Client: This site on a Rhizobium acetyltransferase poses a mixed chemical problem. It has a strand whose backbone wants hydrogen-bonding partners, greasy and aromatic side chains that want cover from water, and acidic residues that would repel like charge. A small helical binder with one strand has to answer all three. The sequences are:
Target, the acetyltransferase: MSFLRSGREERRLASFLAVVDDEIAGSVSCQLHQSPFPEVIRPEQRLHGYIWSVYVAEAFRRRDIALALTNRAVDYLKSIGCTTAVIHASDAGEPVYRSVGFELAKEMRLKFPAK
Starting binder, 94 residues: GLRIPQLTSPKQIARALRPAFKKMEKRKLSPKKQKIFNRFYEMFYAWEYGDDDFDFDFAFEFAAAFGDGDDEDSDLLKLIFILLFIFRIHLRNQ

This is the structural model for those sequences.
């Protein structure tokens, strides 16, 4: 096969809906996370995936739905070759992500002033 | 039960968007969130009537602003934006 990684170059965005009786109960989206870090250039081709916008609708306030959405996204990222999943957790979501096996990491931001 | 299908087509995304808009219409929104919701509705409405010139730069701008809140209204607006964004990407890949 001569066409390697075309889907990865398109970030392999995938989105999933939690559906209960034709009602949207929640959603999750994930994609390849491009990184300039040295791990990306290693021979093992380490790939980071990014999970964003885990959402559970208020009418379906069940922790198991958030967990199921997160696991579905993790399974997808594994299926496309990711070795690490990254998420920006809200306070409300953090216990769910810890139960999946996520650990806190640091991110520091510097905003430039608009002129 | 609970099923977690992957979104794979614009029609599937449209079916997901209509109930989300209906839920949002029933809520009391701040003036700022109401303006954002109205803009999202305009984008979706334009798509249903054959106008597929989605403003990708506008969609990206709103994704960058998603750190503003974690209340229920912000979560619903995030869902709607995500579905519009996914729709835009899937249209481009046709």
């Amino acid at each position: 096969m001569s066409f390697l990684r075309s889907g990865r170059e398109e970030r392999r965005l995938a989105s999933f809906l939690a559906v209960v009786d034709d009602e949207i109960a929640g959603s999750v989206s994930c994609q390849l996370h491009q990184s300039p870090f040295p791990e990306v250039i290693r021979p093992e081709q380490r790939l980071h995936g990014y999970i964003w916008s885990v959402y559970v609708a208020e009418a379906f306030r069940r922790r198991d739905i958030a967990l199921a959405l997160t696991n579905r996204a993790v399974d997808y990222l594994k299926s496309i070759g990711c070795t690490t999943a990254v998420i920006h957790a809200s306070d409300a979501g953090e216990p769910v992500y810890r139960s999946v096996g996520f650990e806190l990491a640091k991110e520091m931001r510097l905003k430039f002033p608009a002129k | 039960g609970l099923r977690i299908p992957q979104l794979t087509s614009p029609k599937q995304i449209a079916r997901a968007l209509r109930p989300a808009f209906k839920k949002m219409e029933k809520r009391k929104l701040s003036p700022k969130k109401q303006k954002i919701f109205n803009r999202f509705y305009e984008m979706f409405y334009a798509w249903e009537y054959g106008d597929d010139d989605f403003d990708f730069d506008f969609a990206f701008e709103f994704a960058a602003a998603f750190g503003d809140g974690d209340d229920e209204d912000s979560d619903l607006l995030k869902l709607i934006f995500i579905l519009l964004f996914i729709f835009r990407i899937h249209l481009r890949n046709q």

Consultant: None of this has been measured in a lab: the structures are computed, and each effect is called from a structure prediction model's rating of the interface. In the starting model, the binder's first strand pairs with the target's strand through Arg3, Pro5 and Leu7, while its helix 4 lies over the target's Tyr55, Ser53 and Trp52. Each mutant is compared with the baseline, the best design so far, and replaces it only if predicted to be better.

Client: If we introduced p.Lys23Ser in helix 1 with p.Asp75Tyr and p.Leu83Ala in helix 4, should we expect the binder to improve?

Consultant: No, a large decline is predicted, so the baseline stays. Before, Asp75 packs against the target's Tyr55, Leu83 just grazes Leu17, and Lys23 has no steady contact. Afterwards the model settles on no reliable placement, so new contacts can't be read. Swapping a small acid for a bulky ring may disturb the Tyr55 contact, but three mutations together hide the cause.

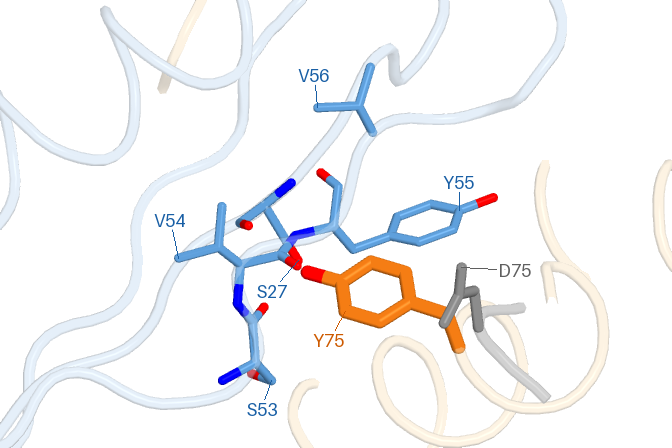
Close-up of p.Asp75Tyr on the earlier design's pose: old side chain gray, new one orange, and target residues, including Ser53 and Tyr55, blue. In every panel, a dashed line is a polar contact in that particular model; the text follows the consensus of the predictions, so the two can differ.

Client: Does p.Gln6Phe in the strand, combined with p.Leu79Gln in helix 4, weaken binding?

Consultant: Yes, by a wide margin in the prediction; the baseline is unchanged. Gln6 packs on the target's Phe16 and Leu79 on its Tyr55, but the mutant has no trustworthy pose to compare. Polar Gln79 is probably a poor replacement for a greasy contact, though Phe6 could equally be at fault.

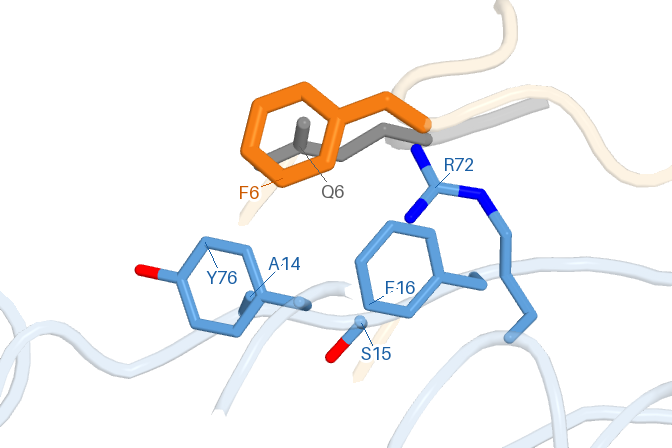
Close-up of p.Gln6Phe with target residues Ala14, Ser15, Phe16, Arg72 and Tyr76.

Client: How does p.Gln6Met, together with p.Ile86Val and p.Ile89Leu in helix 4, change affinity for the target?

Consultant: It probably raises it, with a large predicted gain, and all three mutations join the baseline. Met6 keeps Phe16 and adds the target's Ala14 and Tyr76. Val86 moves from Ser15 to Trp52, and Leu89 keeps Leu13 while reaching Trp52. Nearby, Ile4 gains Phe16 and a backbone hydrogen bond to Arg72 but leaves Ala18, and Ala16 loses Ile24. Wider greasy contact is a likely reason, shared among the three.

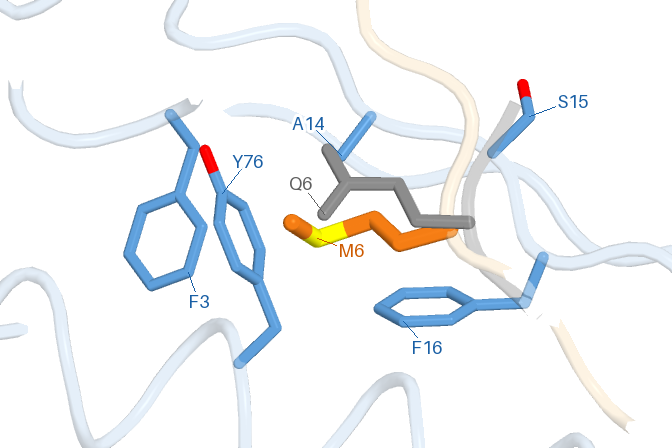
Close-up of p.Gln6Met with target residues including Ala14, Phe16 and Tyr76.

Client: Would the p.Leu7Val plus p.Ile82Lys variant be preferred over the baseline for engaging the target?

Consultant: No, the baseline is predicted to bind better, by a plain margin. Val7 keeps its backbone pairing with the target's Ser15 and its packing on Ser15 and Leu17. Lys82 still packs on Tyr55 and gains hydrogen bonds to Ser27 and Ser53. Yet Ile4 loses Phe16, Pro5 loses Leu17 and Met6 loses Ala14. Perhaps the new polar bonds don't repay those greasy losses; which mutation causes them is unclear.

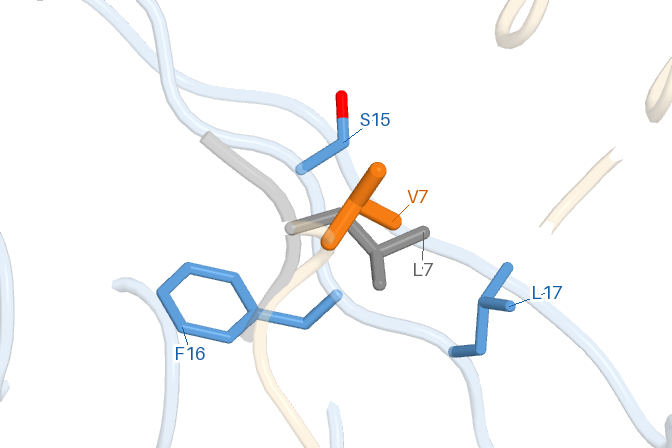
Close-up of p.Leu7Val with target residues Ser15, Phe16 and Leu17.

Client: Hypothetically, would p.Leu2Asn and p.Ile4Leu in the strand, with p.Asp70Ile in the loop before helix 4, make this binder worse at binding the target or better?

Consultant: Worse, and by a lot, according to the model. In the baseline, Leu2 packs on the target's Ala18, and Ile4 covers Phe16, Ala68, Leu69 and Arg72. Asp70 sits near Glu58, a like charge. The mutant again lacks a dependable pose. Polar Asn2 suits a greasy patch badly, which may contribute, but the mutations can't be separated.

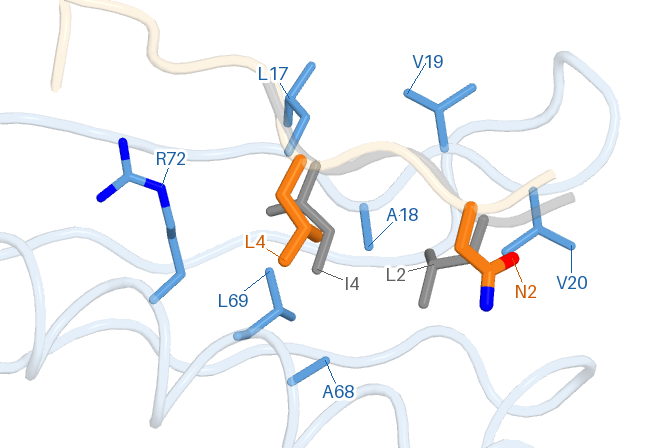
Close-up of p.Ile4Leu and p.Leu2Asn with target residues including Ala18, Ala68, Leu69 and Arg72.

Client: If we introduced p.Pro5Thr in the strand and p.Tyr45Lys in helix 2, should we expect an improvement?

Consultant: Yes, a plain improvement is predicted, and both mutations are carried forward. Thr5 keeps the backbone pairing with the target's Leu17 but gives up Pro5's packing on Leu17 and Val19. Position 45 has no steady target contact either way. Ile4 regains Ala18, while Met6 loses Ala14. The contacts don't account for the gain; threonine's general liking for strands may help.

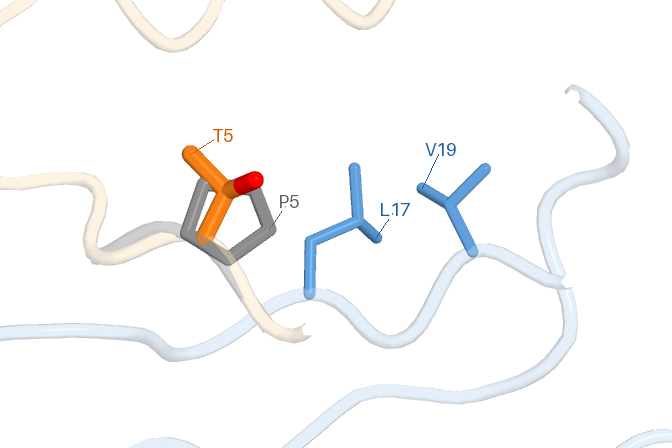
Close-up of p.Pro5Thr with target residues Leu17 and Val19.

Client: Does p.Arg3Tyr with p.Leu79Met weaken binding?

Consultant: Yes, strongly, in the prediction, so the baseline holds. Tyr3 preserves both the backbone pairing and the packing on the target's Val19. Met79 keeps Ile24 and Tyr55 but loses Gly26, while His90 gains a hydrogen bond to Ser15. So small a change in contacts doesn't explain so large a drop.

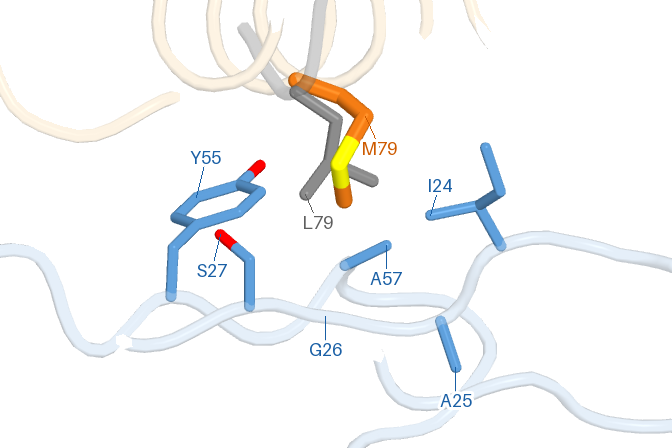
Close-up of p.Leu79Met with target residues including Ile24, Gly26 and Tyr55.

Client: How does p.Leu2Asp with p.Ile4Leu change affinity?

Consultant: It probably lowers it greatly, and the baseline stands. Leu2 packs on the target's Ala18 and Ile65; Asp2 touches Val20 instead. Leu4 keeps Ala18, Ala68, Leu69 and Arg72 but loses Phe16 and the backbone hydrogen bond to Arg72. A charged side chain among greasy ones is a likely cost, though Leu4 may share the blame.

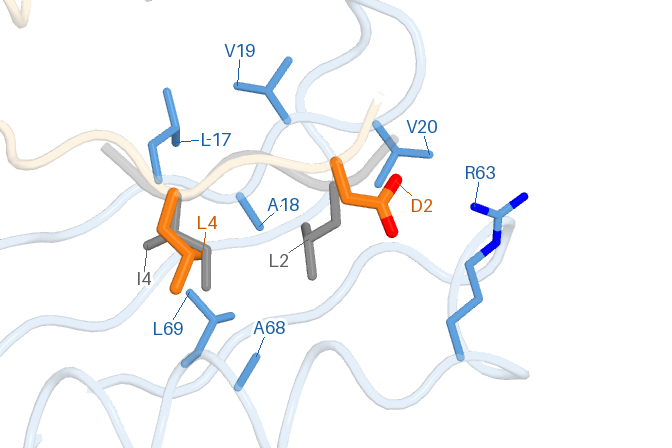
Close-up of p.Ile4Leu and p.Leu2Asp with target residues including Ala18, Val20, Ala68 and Leu69.

Client: Would the p.Leu2Phe plus p.Asn93Gln variant, the latter near the end of helix 4, be preferred over the baseline?

Consultant: No; neither is predicted to bind better, and the baseline is kept. Phe2 holds the target's Ile65 and swaps Ala18 for Ala68. Gln93 only brushes Arg11 and Leu13, where Asn93 had no steady contact. One greasy side chain replacing another at position 2 may explain the even result.

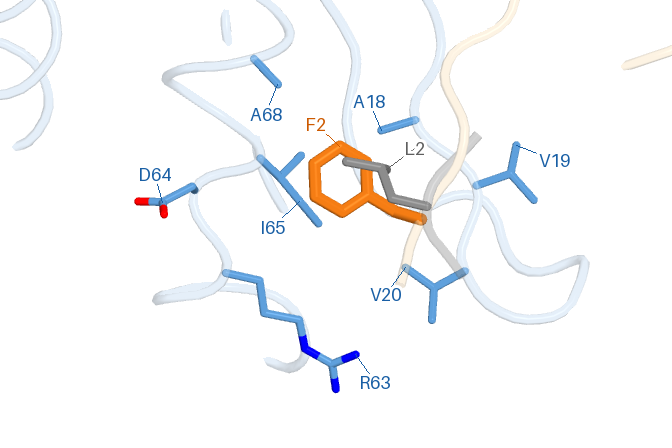
Close-up of p.Leu2Phe with target residues including Ala18, Ile65 and Ala68.

Client: Hypothetically, would p.Phe56Glu, in a loop, and p.Leu79Phe make the binder worse or better?

Consultant: Worse, with a large predicted loss; neither mutation is kept. Position 56 has no steady target contact before or after. Leu79 packs on the target's Ile24, Gly26 and Tyr55, whereas Phe79 merely skims Tyr55. Asp75 also loses its hydrogen bonds to Tyr55 and the backbone of Glu58. The larger ring may fit poorly here, but Glu56 isn't ruled out.

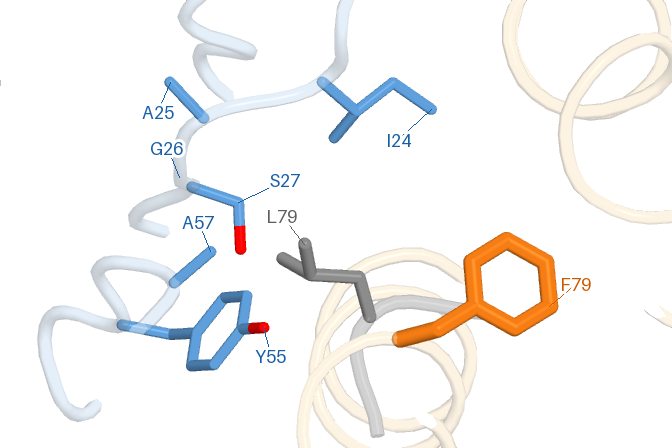
Close-up of p.Leu79Phe with target residues including Ile24, Gly26, Tyr55 and Ala57.

Client: If we introduced p.Asp70Ala and p.Val86Ala, should we expect a better binder?

Consultant: No, a plain decline is expected, and the baseline remains. Ala70 removes the like charge near the target's Glu58 and only grazes that residue. Val86 packs on Trp52; Ala86 has just faint contact with Trp52 and its neighbors. Lost bulk against Trp52 is a plausible reason, though the mutations aren't separated.

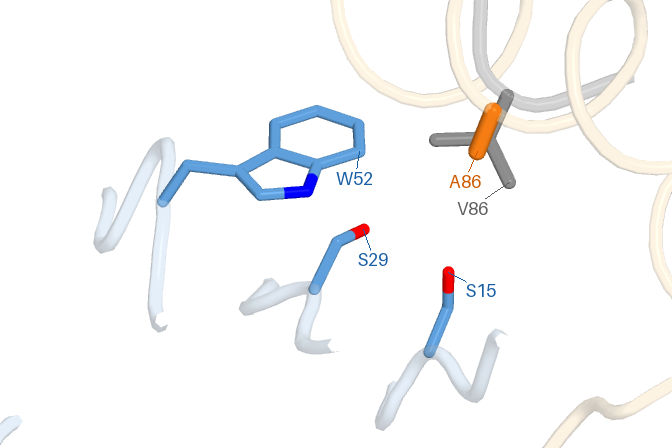
Close-up of p.Val86Ala with target residues Ser15, Ser29 and Trp52.

Client: Does p.Leu79Ser alongside p.Asn93Leu weaken binding?

Consultant: Yes, the model predicts a large loss, and the baseline is retained. Ser79 keeps the target's Ile24 but drops Gly26 and Tyr55, and Asp75 loses its hydrogen bond to Tyr55. Gains elsewhere don't compensate: Leu93 packs on Arg11, Leu83 on Ile24, and His90 hydrogen-bonds to Ser15. Serine is probably too small and polar here.

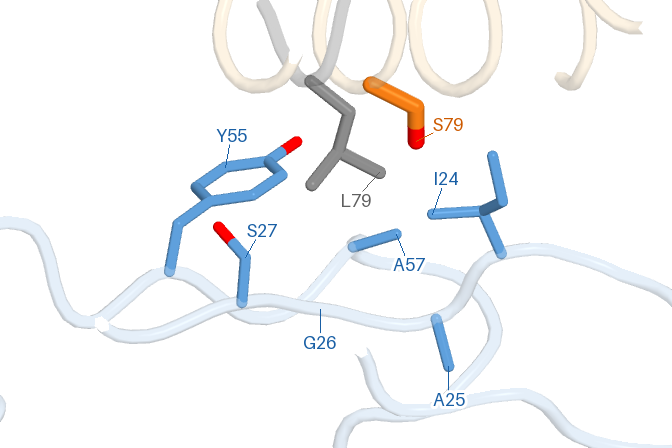
Close-up of p.Leu79Ser with target residues including Ile24, Gly26 and Tyr55.

Client: How does p.Leu79Met with p.Ile82Thr, both in helix 4, change affinity?

Consultant: It probably lowers it sharply, leaving the baseline in place. The whole modelled pose shifts. Met79 packs on the target's Ser27 and Tyr55, losing Ile24 and Gly26, and residue 82 trades Tyr55 for Trp52. Asp75 packs on Tyr55 but loses its hydrogen bond there. Thr82 offers less greasy surface than isoleucine, a possible factor, but the shift blurs any single cause.

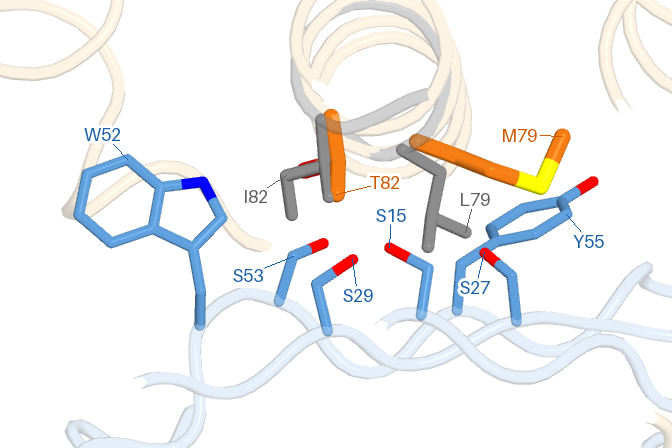
Close-up of p.Leu79Met and p.Ile82Thr, with the old binder laid onto the new pose and target residues including Ser27, Trp52 and Tyr55.

Client: Would a variant with p.Lys78Thr, p.Leu79Phe and p.His90Met, all in helix 4, be preferred over the baseline?

Consultant: No, the baseline is predicted to bind much better. Thr78 loses Lys78's packing on the target's Tyr55, and Met90 loses His90's contact with Leu13. Phe79 holds Tyr55 and gains Ser27 but leaves Ile24 and Gly26. Leu83 also lets go of Leu17. The shorter Thr78 may simply reach less far, but three mutations share this result.

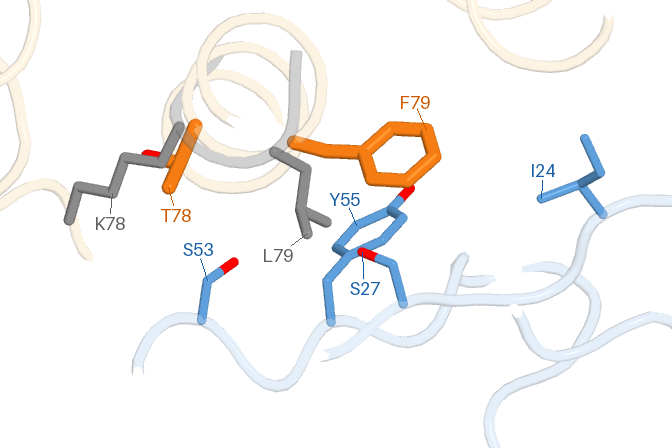
Close-up of p.Leu79Phe and p.Lys78Thr, with the old binder laid onto the new pose and target residues Ile24, Ser27, Ser53 and Tyr55.

Client: Hypothetically, would p.Leu79Ile and p.Leu83Tyr make the binder worse or better?

Consultant: Worse, again by a large predicted margin, so the baseline is unchanged. Ile79 keeps the target's Ile24 and Tyr55 but loses Gly26. Tyr83 keeps Leu17, adds Ser27 and hydrogen-bonds to the backbone of Gly26. Thr8 loses Ala14. On contacts alone, this drop is unexplained.

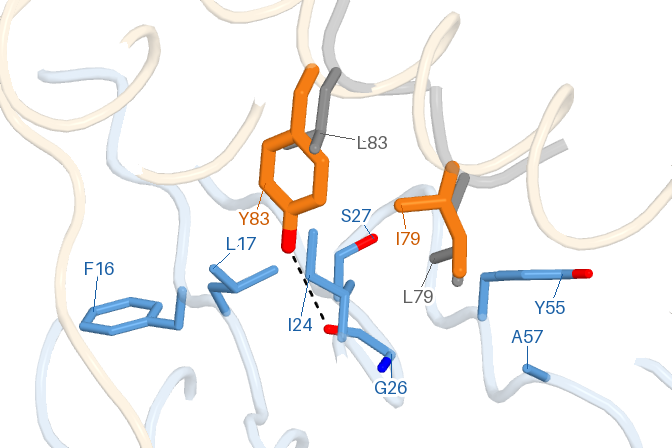
Close-up of p.Leu79Ile and p.Leu83Tyr with target residues including Leu17, Ile24, Gly26 and Tyr55.

Client: If we introduced p.Ile4Phe in the strand and p.Val86Leu in helix 4, should we expect a gain?

Consultant: No, a steep decline is predicted, and the baseline stays. Phe4 keeps the target's Ala18, Ala68, Leu69 and Arg72 but loses Phe16 and the backbone hydrogen bond to Arg72. Leu86 still packs on Trp52. Leu2 loses Ala18, while Arg3 gains a salt bridge with Asp22. The bulkier Phe4 may upset the strand's fit, though Leu86 isn't cleared.

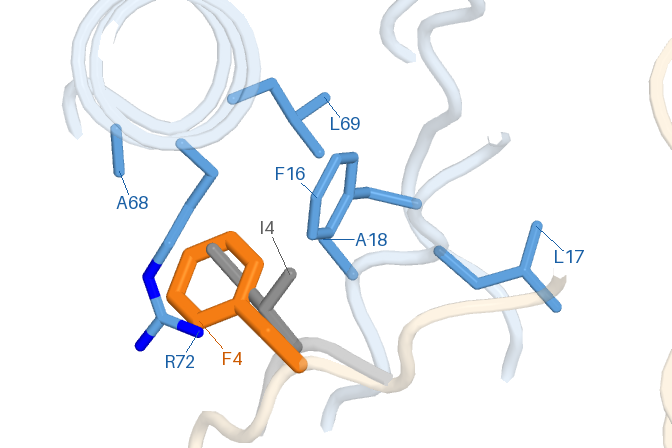
Close-up of p.Ile4Phe with target residues including Phe16, Ala18, Leu69 and Arg72.

Client: Which design is best overall, then?

Consultant: The baseline carrying p.Pro5Thr, p.Gln6Met, p.Tyr45Lys, p.Ile86Val and p.Ile89Leu. It is predicted to be far better than the start, with a confidently modelled interface.
Final design: GLRITMLTSPKQIARALRPAFKKMEKRKLSPKKQKIFNRFYEMFKAWEYGDDDFDFDFAFEFAAAFGDGDDEDSDLLKLIFILLFVFRLHLRNQ

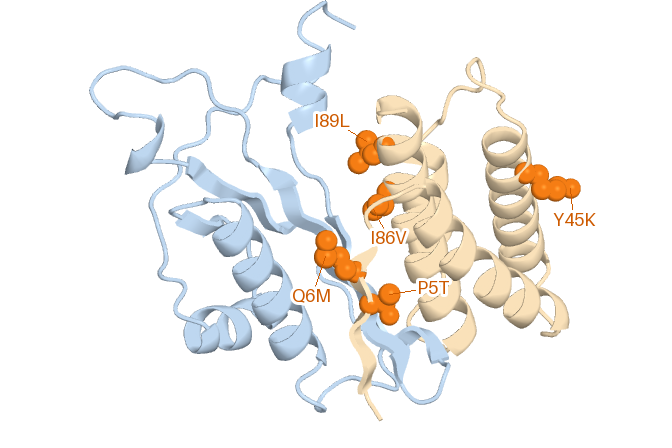
The whole final complex, with the target pale blue, the binder pale orange and the side chains that differ from the start as orange spheres.

Client: What does this target want from a binder?

Consultant: The predictions favor a strand that pairs with the target's backbone at Ser15, Leu17 and Val19, through binder positions 7, 5 and 3. That pairing survives side-chain changes, but keeping it doesn't guarantee a good result.

Position 2 wants a greasy side chain: leucine and phenylalanine look equivalent, while mutants with asparagine or aspartate fare much worse. Position 4 favors isoleucine; leucine and phenylalanine appear only in steep declines, always with companions. Methionine at 6 belongs to the most helpful set of changes.

On helix 4, keep leucine at 79, against Ile24, Gly26 and Tyr55. Glutamine, methionine, phenylalanine, serine and isoleucine all accompany large losses, though never alone. Valine at 86 and leucine at 89 cover Trp52, and Asp75 is worth keeping for its hydrogen bonds near Tyr55.

Avoid polar or charged side chains in the greasy patches, and don't assume that extra bulk or an added hydrogen bond will help. Removing Asp70's like charge near Glu58 brought no visible benefit, but other mutations came with it, so that question stays open.